# Mutating a nanobody against a helix-turn-helix protein

The target was a helix-turn-helix protein from Bacillota.

Target sequence: MYTKRELTPFGVAVKKALIDRRMTQQELARRIGTSRQYLDLILFGQRAGTQYVTRIIKALDLRIEDNEKTA

Starting nanobody, numbered sequentially along the chain: DVQLVESGGGLVQAGGSLRLSCAASGFTIRRNSVYWGRQAPGKGREWVSGIIYPGGHIAYASSVKGRFTISRDNAKNTLYLQMNNLKPEDTALYYCVKLKSPDVDVEDSFSTDGYWGQGTQVTVSS

In silico complex, binder last:
């Protein structure tokens, strides 16, 4: 497979928070009620993950500004 | 009352570009998840892209990633879709969508249970 994926800005923030908390992506997926694979799709921007975004932000206590300065 | 009005569709040659707009009223785009969807003739509705509240997460269907860019202007309460390198398979009626239930995955349940506009037609000729 030659498909290359990149983390979204949200995905980067999540990965950094997992490192800071020494939490695995598998454990985050468990806490928010989804699979590790589905969470991966969200973090790479292949799924919107609408029902999970709030859960992720709360679970990791993320501080992400709502974007008013989109390019 | 929630309303979504799409515009900017048209006829364009393959490789061309279009910019779609969606004027929203009855809710604020800044504080809601908002989406573009499309429906090609004889096919079901397909999720295209979204900006997710809270946090502004942006996602794209694999078929459009790298060619389409979703954006918004919160001051104008307007959602945009910049479509570049258009292909004949992008031909569809394009809808702006706000889901009624935030607890569903749009990709699995892109259903009629949301608010969507009348759509704007995009036709890409080869």
């Amino acid at each position: 497979m030659y498909t290359k994926r990149e983390l979204t800005p949200f995905g980067v923030a999540v990965k950094k928070a997992l490192i800071d908390r020494r939490m695995t992506q598998q454990e985050l997926a468990r806490r928010i009620g989804t699979s590790r694979q589905y969470l991966d799709l969200i973090l790479f921007g292949q799924r919107a993950g609408t029902q999970y975004v709030t859960r992720i932000i709360k679970a990791l206590d993320l501080r992400i500004e709502d974007n008013e300065k989109t390019a | 009352d929630v309303q979504l009005v799409e515009s900017g569709g048209g006829l364009v040659q393959a490789g061309g570009s279009l910019r779609l707009s969606c004027a929203a009223s009855g809710f604020t785009i800044r504080r809601n998840s908002v989406y573009w969807g499309r429906q090609a003739p004889g096919k079901g509705r397909e999720w295209v892209s979204g900006i997710i509240y809270p946090g502004g997460h942006i996602a794209y269907a694999s078929s459009v990633k790298g060619r389409f860019t979703i954006s918004r202007d919160n001051a104008k309460n307007t959602l945009y879709l910049q479509m570049n390198n258009l292909k004949p398979e992008d031909t569809a009626l394009y809808y702006c969508v706000k889901l009624k239930s935030p607890d569903v995955d749009v990709e699995d349940s892109f259903s009629t249970d949301g608010y969507w506009g009348q759509g704007t037609q995009v036709t890409v000729s080869s």

Every structure and every effect on binding described here was computed, not measured.

## S to A at position 33

The model said that S to A at position 33 weakened the interface. The CDR1 serine had only grazed the target's T50, yet without its hydroxyl the binder could not be placed reliably. So light a contact did not explain the loss, and serine stayed.

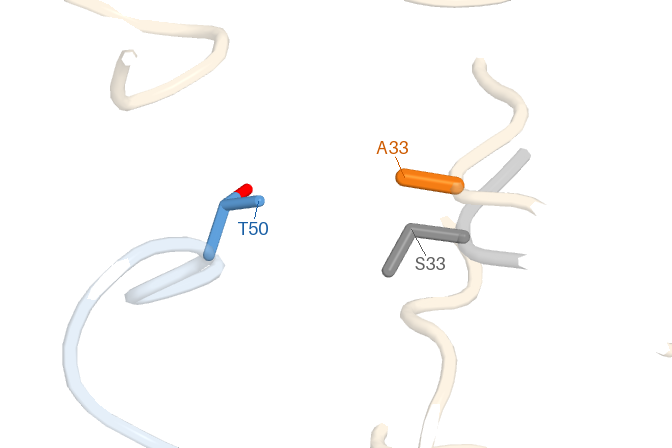
S to A at position 33 near target T50, with the old side chain gray, the new one orange and target residues blue. Throughout, dashed lines are the polar contacts of just the one model drawn; the text follows the consensus of the predictions, so the two can differ.

## Y to V at position 53, A to R at 59, E to I at 107

The predicted outcome of these three mutations was a loss of binding. In CDR2, Y53 had rested against the target's D66 and A59 against its G45, while E107 in CDR3 had hydrogen-bonded to the backbone of target A48. Isoleucine cannot make that side-chain bond, and arginine may have been too bulky, but the variant's pose was uncertain and no single mutation could be blamed.

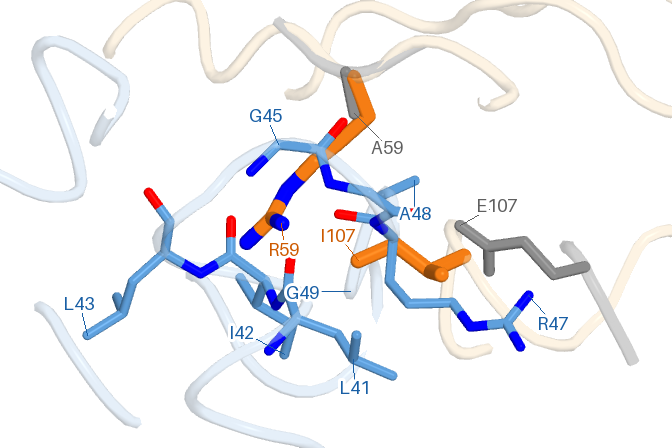
A to R at position 59 and E to I at 107, laid onto the earlier pose near target G45, R47 and A48.

## E to D at position 107

Predicted binding, given E to D at position 107, stayed about level. The shorter acid still lay against the target's R47 and A48 and kept the hydrogen bond to the A48 backbone, suggesting that either length suited this spot. With no clear gain, glutamate was retained.

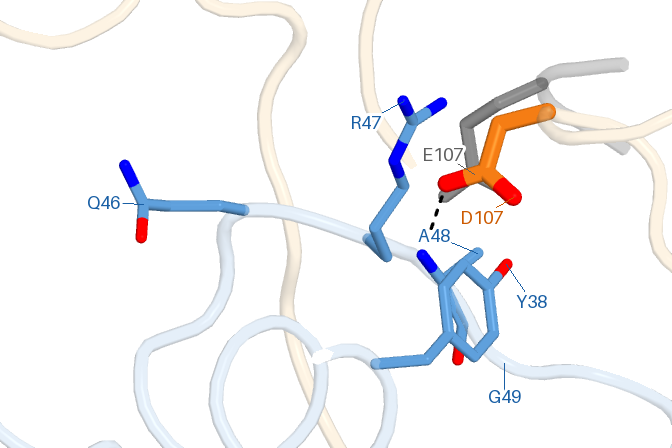
E to D at position 107, beside target R47 and A48.

## P to F at position 54

P to F at position 54 was expected to weaken the complex. This CDR2 proline had nestled against T54 and I57 on a target helix, and the variant had no dependable pose. Phenylalanine may have been too large, or the loop may have needed proline's rigidity.

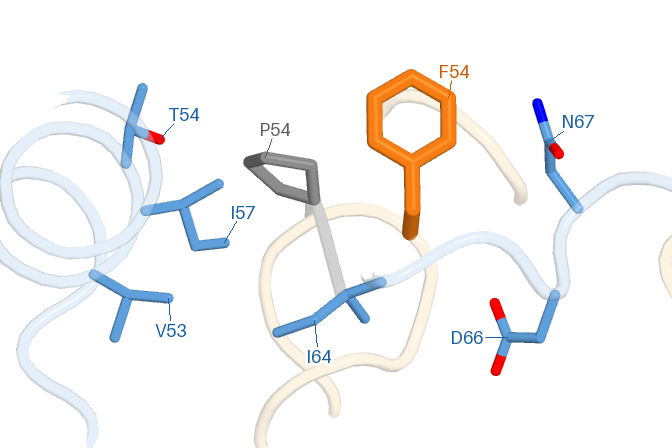
P to F at position 54, near target V53, T54 and I57.

## H to K at position 57

According to the model, H to K at position 57 greatly weakened the interface. The CDR2 histidine had sat among the target's T8, F10 and I42, hydrogen-bonding to the backbone at I42 and R47. No convincing pose emerged with lysine, whose flexible chain probably could not replace a flat ring that both fills space and holds its polar atoms in place.

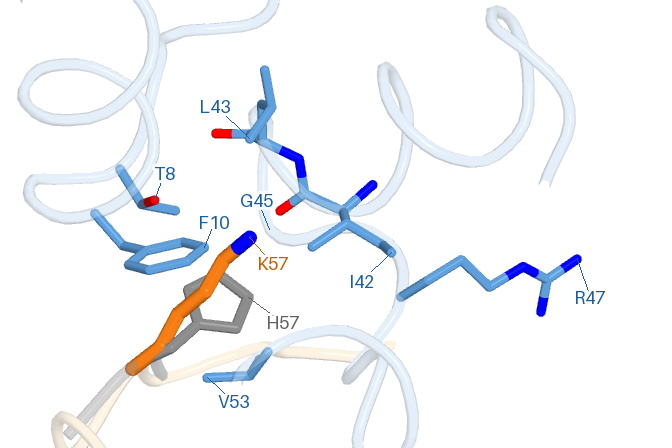
H to K at position 57, laid onto the earlier pose among target T8, F10, I42 and R47.

## D to E at position 105

The computed outcome of D to E at position 105 was a gain in binding. The CDR3 aspartate had hydrogen-bonded to the target's Y38 and Q51. Glutamate kept those bonds, added others to T50 and the backbone of G49, T50 and Q51, and lay against G49 and Y52.

An extra methylene apparently let the carboxylate settle into this target loop, where backbone NH groups are natural partners for an acid. This variant became the best design so far.

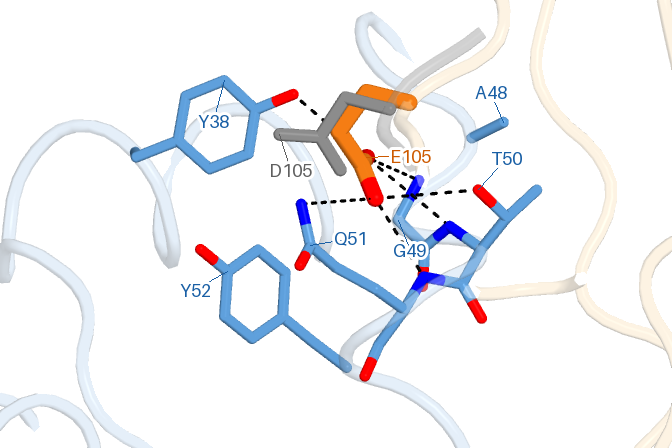
D to E at position 105, with target Y38 and G49 through Y52.

## D to Y at position 108

Modelled binding, given D to Y at position 108, dropped. The CDR3 aspartate had made no lasting contact, and tyrosine only brushed the target's R47. Elsewhere, contacts shifted both ways, with the binder's V104 losing its backbone hydrogen bond to target T50. The ring may have disturbed CDR3 while offering little in return, and it was not kept.

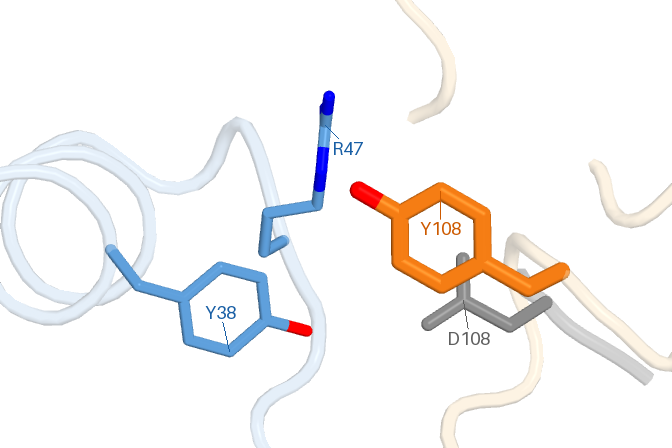
D to Y at position 108, near target Y38 and R47.

## P to Q at position 102

P to Q at position 102 was expected to strengthen the complex. The CDR3 proline had made a backbone-to-backbone hydrogen bond with the target's Q51. Glutamine instead leaned on target T50 and bonded to its backbone, while the binder's R30 gained a bond to the backbone of target D66. A flexible polar residue plausibly suited the T50 loop better, and this became the best design so far.

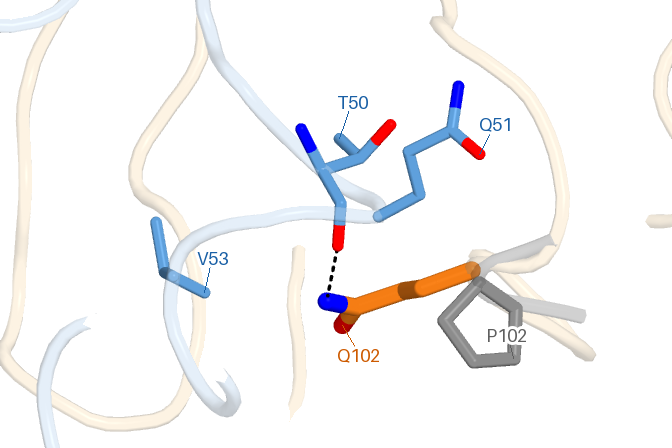
P to Q at position 102, beside target T50, Q51 and V53.

## V to S at position 104, E to D at 105, D to N at 113

The model said that these CDR3 mutations together sharply weakened the interface. V104's backbone hydrogen bond to target T50 gave way to a glancing touch from serine. Aspartate at 105 still reached the target's Y38 but lost the bonds to the T50 and Q51 side chains and the G49 backbone. Position 113 had no stable contact either way, making the other two mutations the likelier causes.

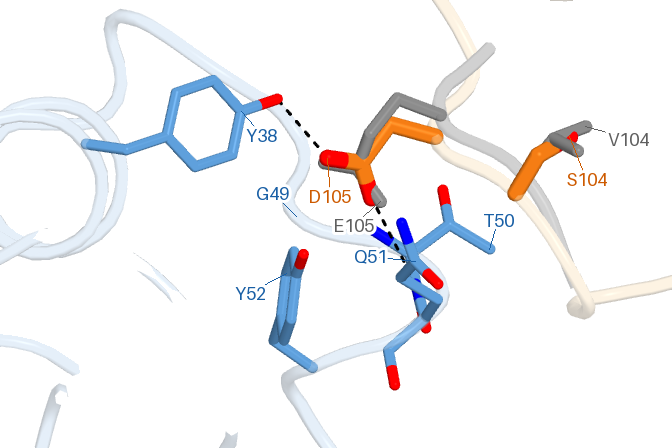
V to S at position 104 and E to D at 105, with target Y38, T50 and Q51.

## E to D at position 105

The predicted outcome of E to D at position 105 alone was a large loss of binding. Aspartate held on to the hydrogen bonds with target Y38 and Q51 but gave up those to T50 and the loop backbone, along with the close packing. Since the charge was unchanged, reach was probably what mattered.

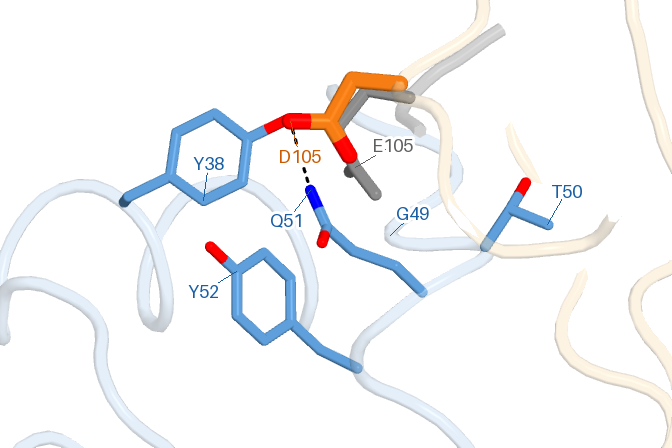
E to D at position 105, with target Y38 and G49 through Y52.

## G to A at position 55

Computed binding, given G to A at position 55, fell. This CDR2 glycine had hydrogen-bonded through its backbone to the target's D66, whereas alanine touched target F10. The binder's R30 and Y53 also lost their holds on D66. In this setting, the new hydrophobic contact seemingly did not repay those losses, and glycine stayed.

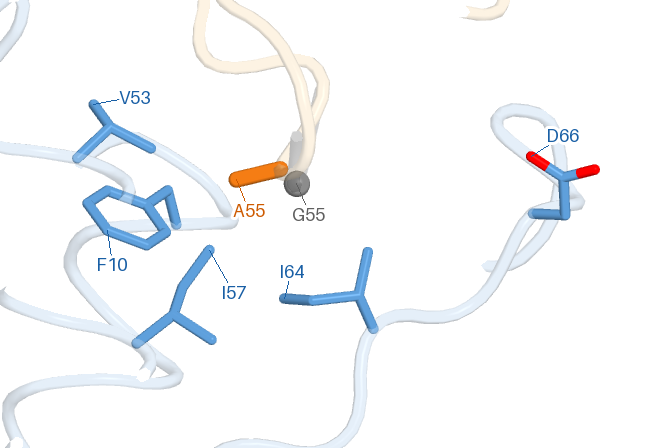
G to A at position 55, near target F10, V53 and D66.

## G to A at position 55, I to N at 58, V to S at 104

This trio of mutations was expected to weaken the complex severely. Beforehand, the binder's G55 and V104 had made backbone hydrogen bonds to target D66 and T50 respectively, and its I58 had touched target A71. The variant could not be positioned with confidence, so its contacts offered no explanation.

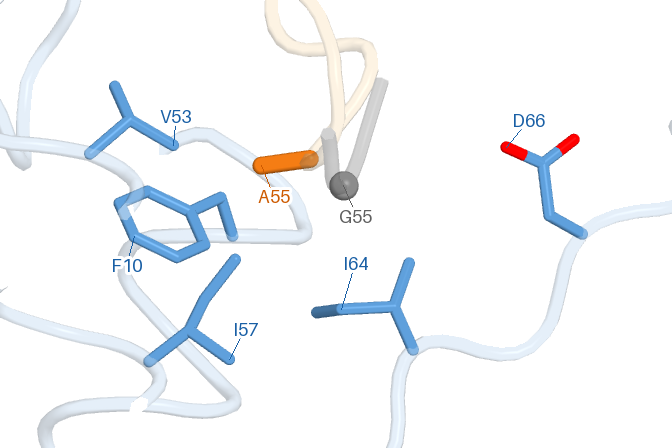
G to A at position 55, with target F10, I64 and D66.

## G to A at position 55, G to N at 56, F to L at 110

The model said that these three mutations strengthened the interface. Both CDR2 glycines had made backbone hydrogen bonds to the target's D66. Those disappeared, but A55 now fitted against target V53 as well as F10, and N56 skimmed target I64. Position 110 in CDR3 had no persistent contact before or after.

Since alanine alone had scored worse, one or both companions evidently mattered, perhaps by letting its methyl group sit better in the hydrophobic patch. All three were carried forward in the best design so far.

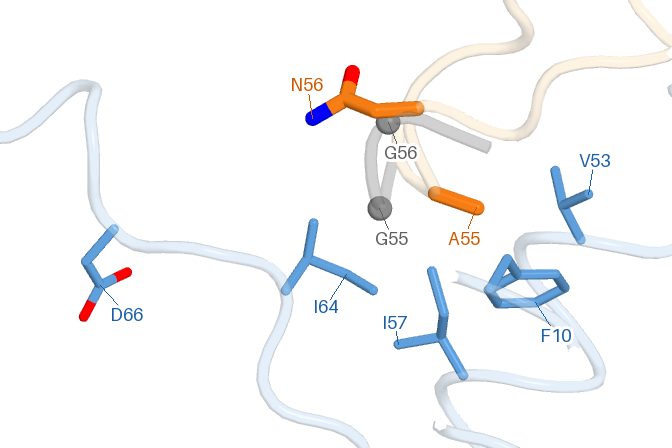
G to A at position 55 and G to N at 56, near target F10, V53, I64 and D66.

## Y to V at position 53, A to G at 55, E to D at 105

The modelled outcome of this combination was a large loss of binding. Valine lost the faint contact that the binder's Y53 had with target V53, and glycine at 55 only grazed the patch alanine had occupied. Aspartate at 105 again lacked the bonds to the target's T50 side chain and G49 backbone. That matched its earlier behavior, though the three effects could not be separated.

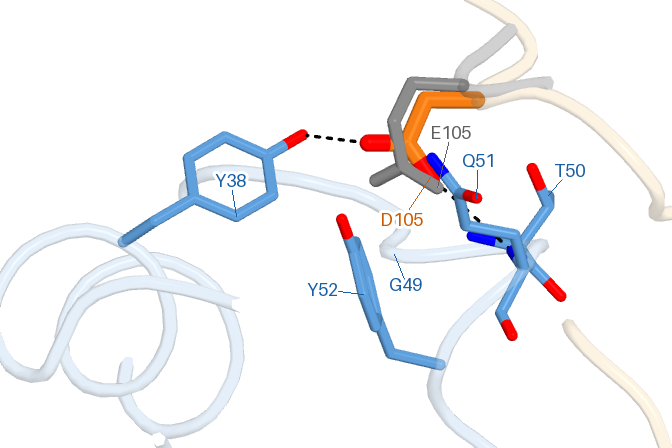
E to D at position 105, beside target Y38, G49 and T50.

## I to P at position 52, Y to F at 53, E to P at 105

Predicted binding, given these three mutations, dropped steeply. I52 in CDR2 had lain against the target's A48, T50 and V53, with the binder's Y53 hardly involved and its E105 anchored in the T50 loop. No reliable pose was found for the variant. The prolines were plausible culprits, since proline constrains the backbone and cannot replace glutamate's hydrogen bonds.

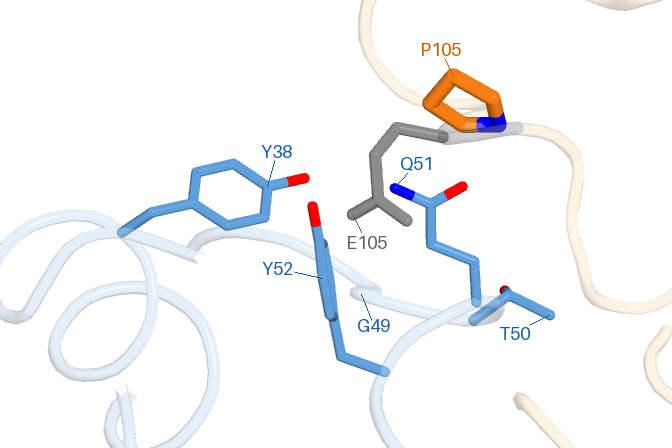
E to P at position 105, with target Y38 and G49 through Y52.

## Y to W at position 53

Y to W at position 53 was expected to leave the complex essentially unchanged. Both rings made only marginal contact with the target's V53, so the larger one apparently found no extra surface to cover. Tyrosine was kept.

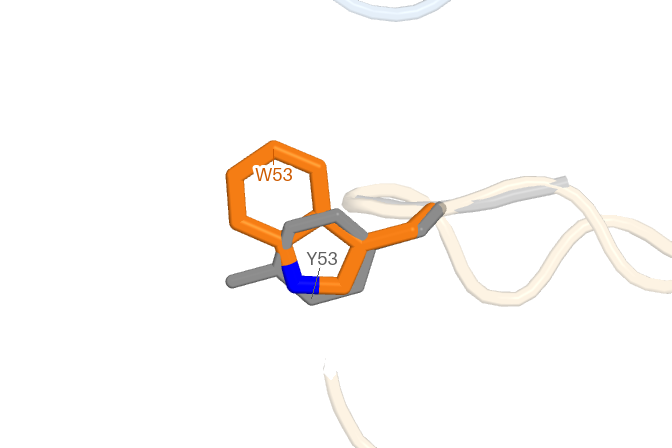
Y to W at position 53, with no target residue close enough to draw.

## I to H at position 52, Q to H at 102, D to E at 103

In the model, these mutations together greatly weakened the interface. Histidine at 52 still met the target's A48 and T50 but no longer V53, which the binder's A55 also lost. Histidine at 102 touched target T50 without glutamine's hydrogen bond, and either acid at 103 merely brushed target Q51. Poorer hydrophobic packing and the missing bond may both have contributed.

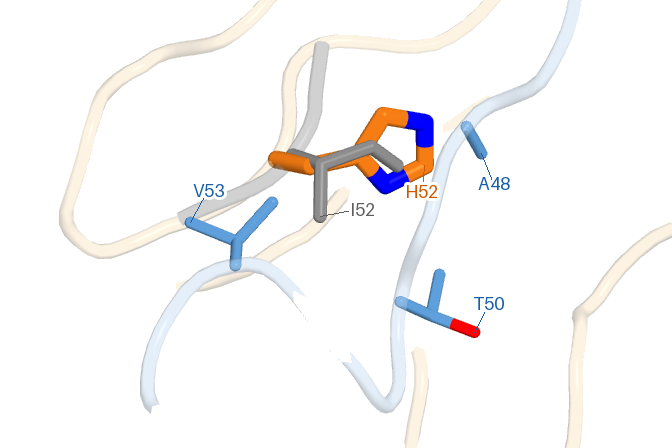
I to H at position 52, beside target A48, T50 and V53.

## The final design

The best design overall carried G to A at position 55, G to N at 56, P to Q at 102, D to E at 105 and F to L at 110. It was predicted to bind far better than the starting nanobody, with a confidently modelled interface.

Final sequence: DVQLVESGGGLVQAGGSLRLSCAASGFTIRRNSVYWGRQAPGKGREWVSGIIYPANHIAYASSVKGRFTISRDNAKNTLYLQMNNLKPEDTALYYCVKLKSQDVEVEDSLSTDGYWGQGTQVTVSS

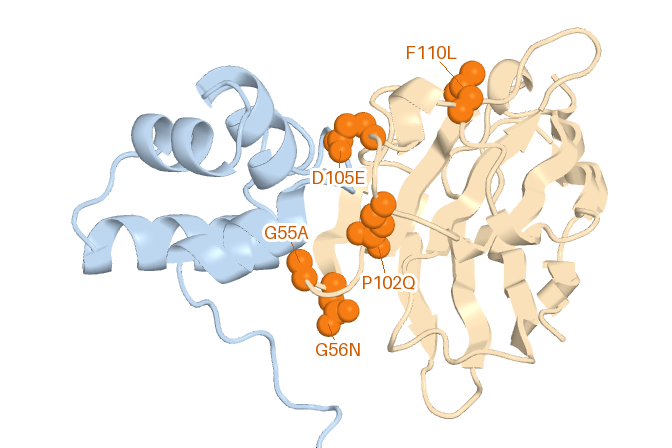
The whole final complex, with the target pale blue, the binder pale orange and side chains that differ from the start as orange spheres.

## What this target wants from a binder

The predictions favored a CDR3 that hydrogen-bonded along the target's loop from A48 to Q51. Glutamate at binder position 105 was the clearest preference, apparently for its reach. Glutamine at 102 and the backbones of V104 and V106 engaged target T50, while either acid served at 107.

In CDR2, they favored isoleucine at 52 and proline at 54 against the target helix bearing V53 and I57, and histidine at 57 among target T8, F10 and I42. Alanine at 55 met target F10 and V53, but was favored only alongside N56 and L110. The binder's A59 and framework residues W47, Y60 and K65 covered the target from F44 to A48, though none was tested alone.

The predictions argued against shortening the acid at 105, putting lysine at 57 or replacing the serine at 33 with alanine. Extra aromatic bulk did not pay either: it was neutral at 53 and unfavorable at 54 and 108.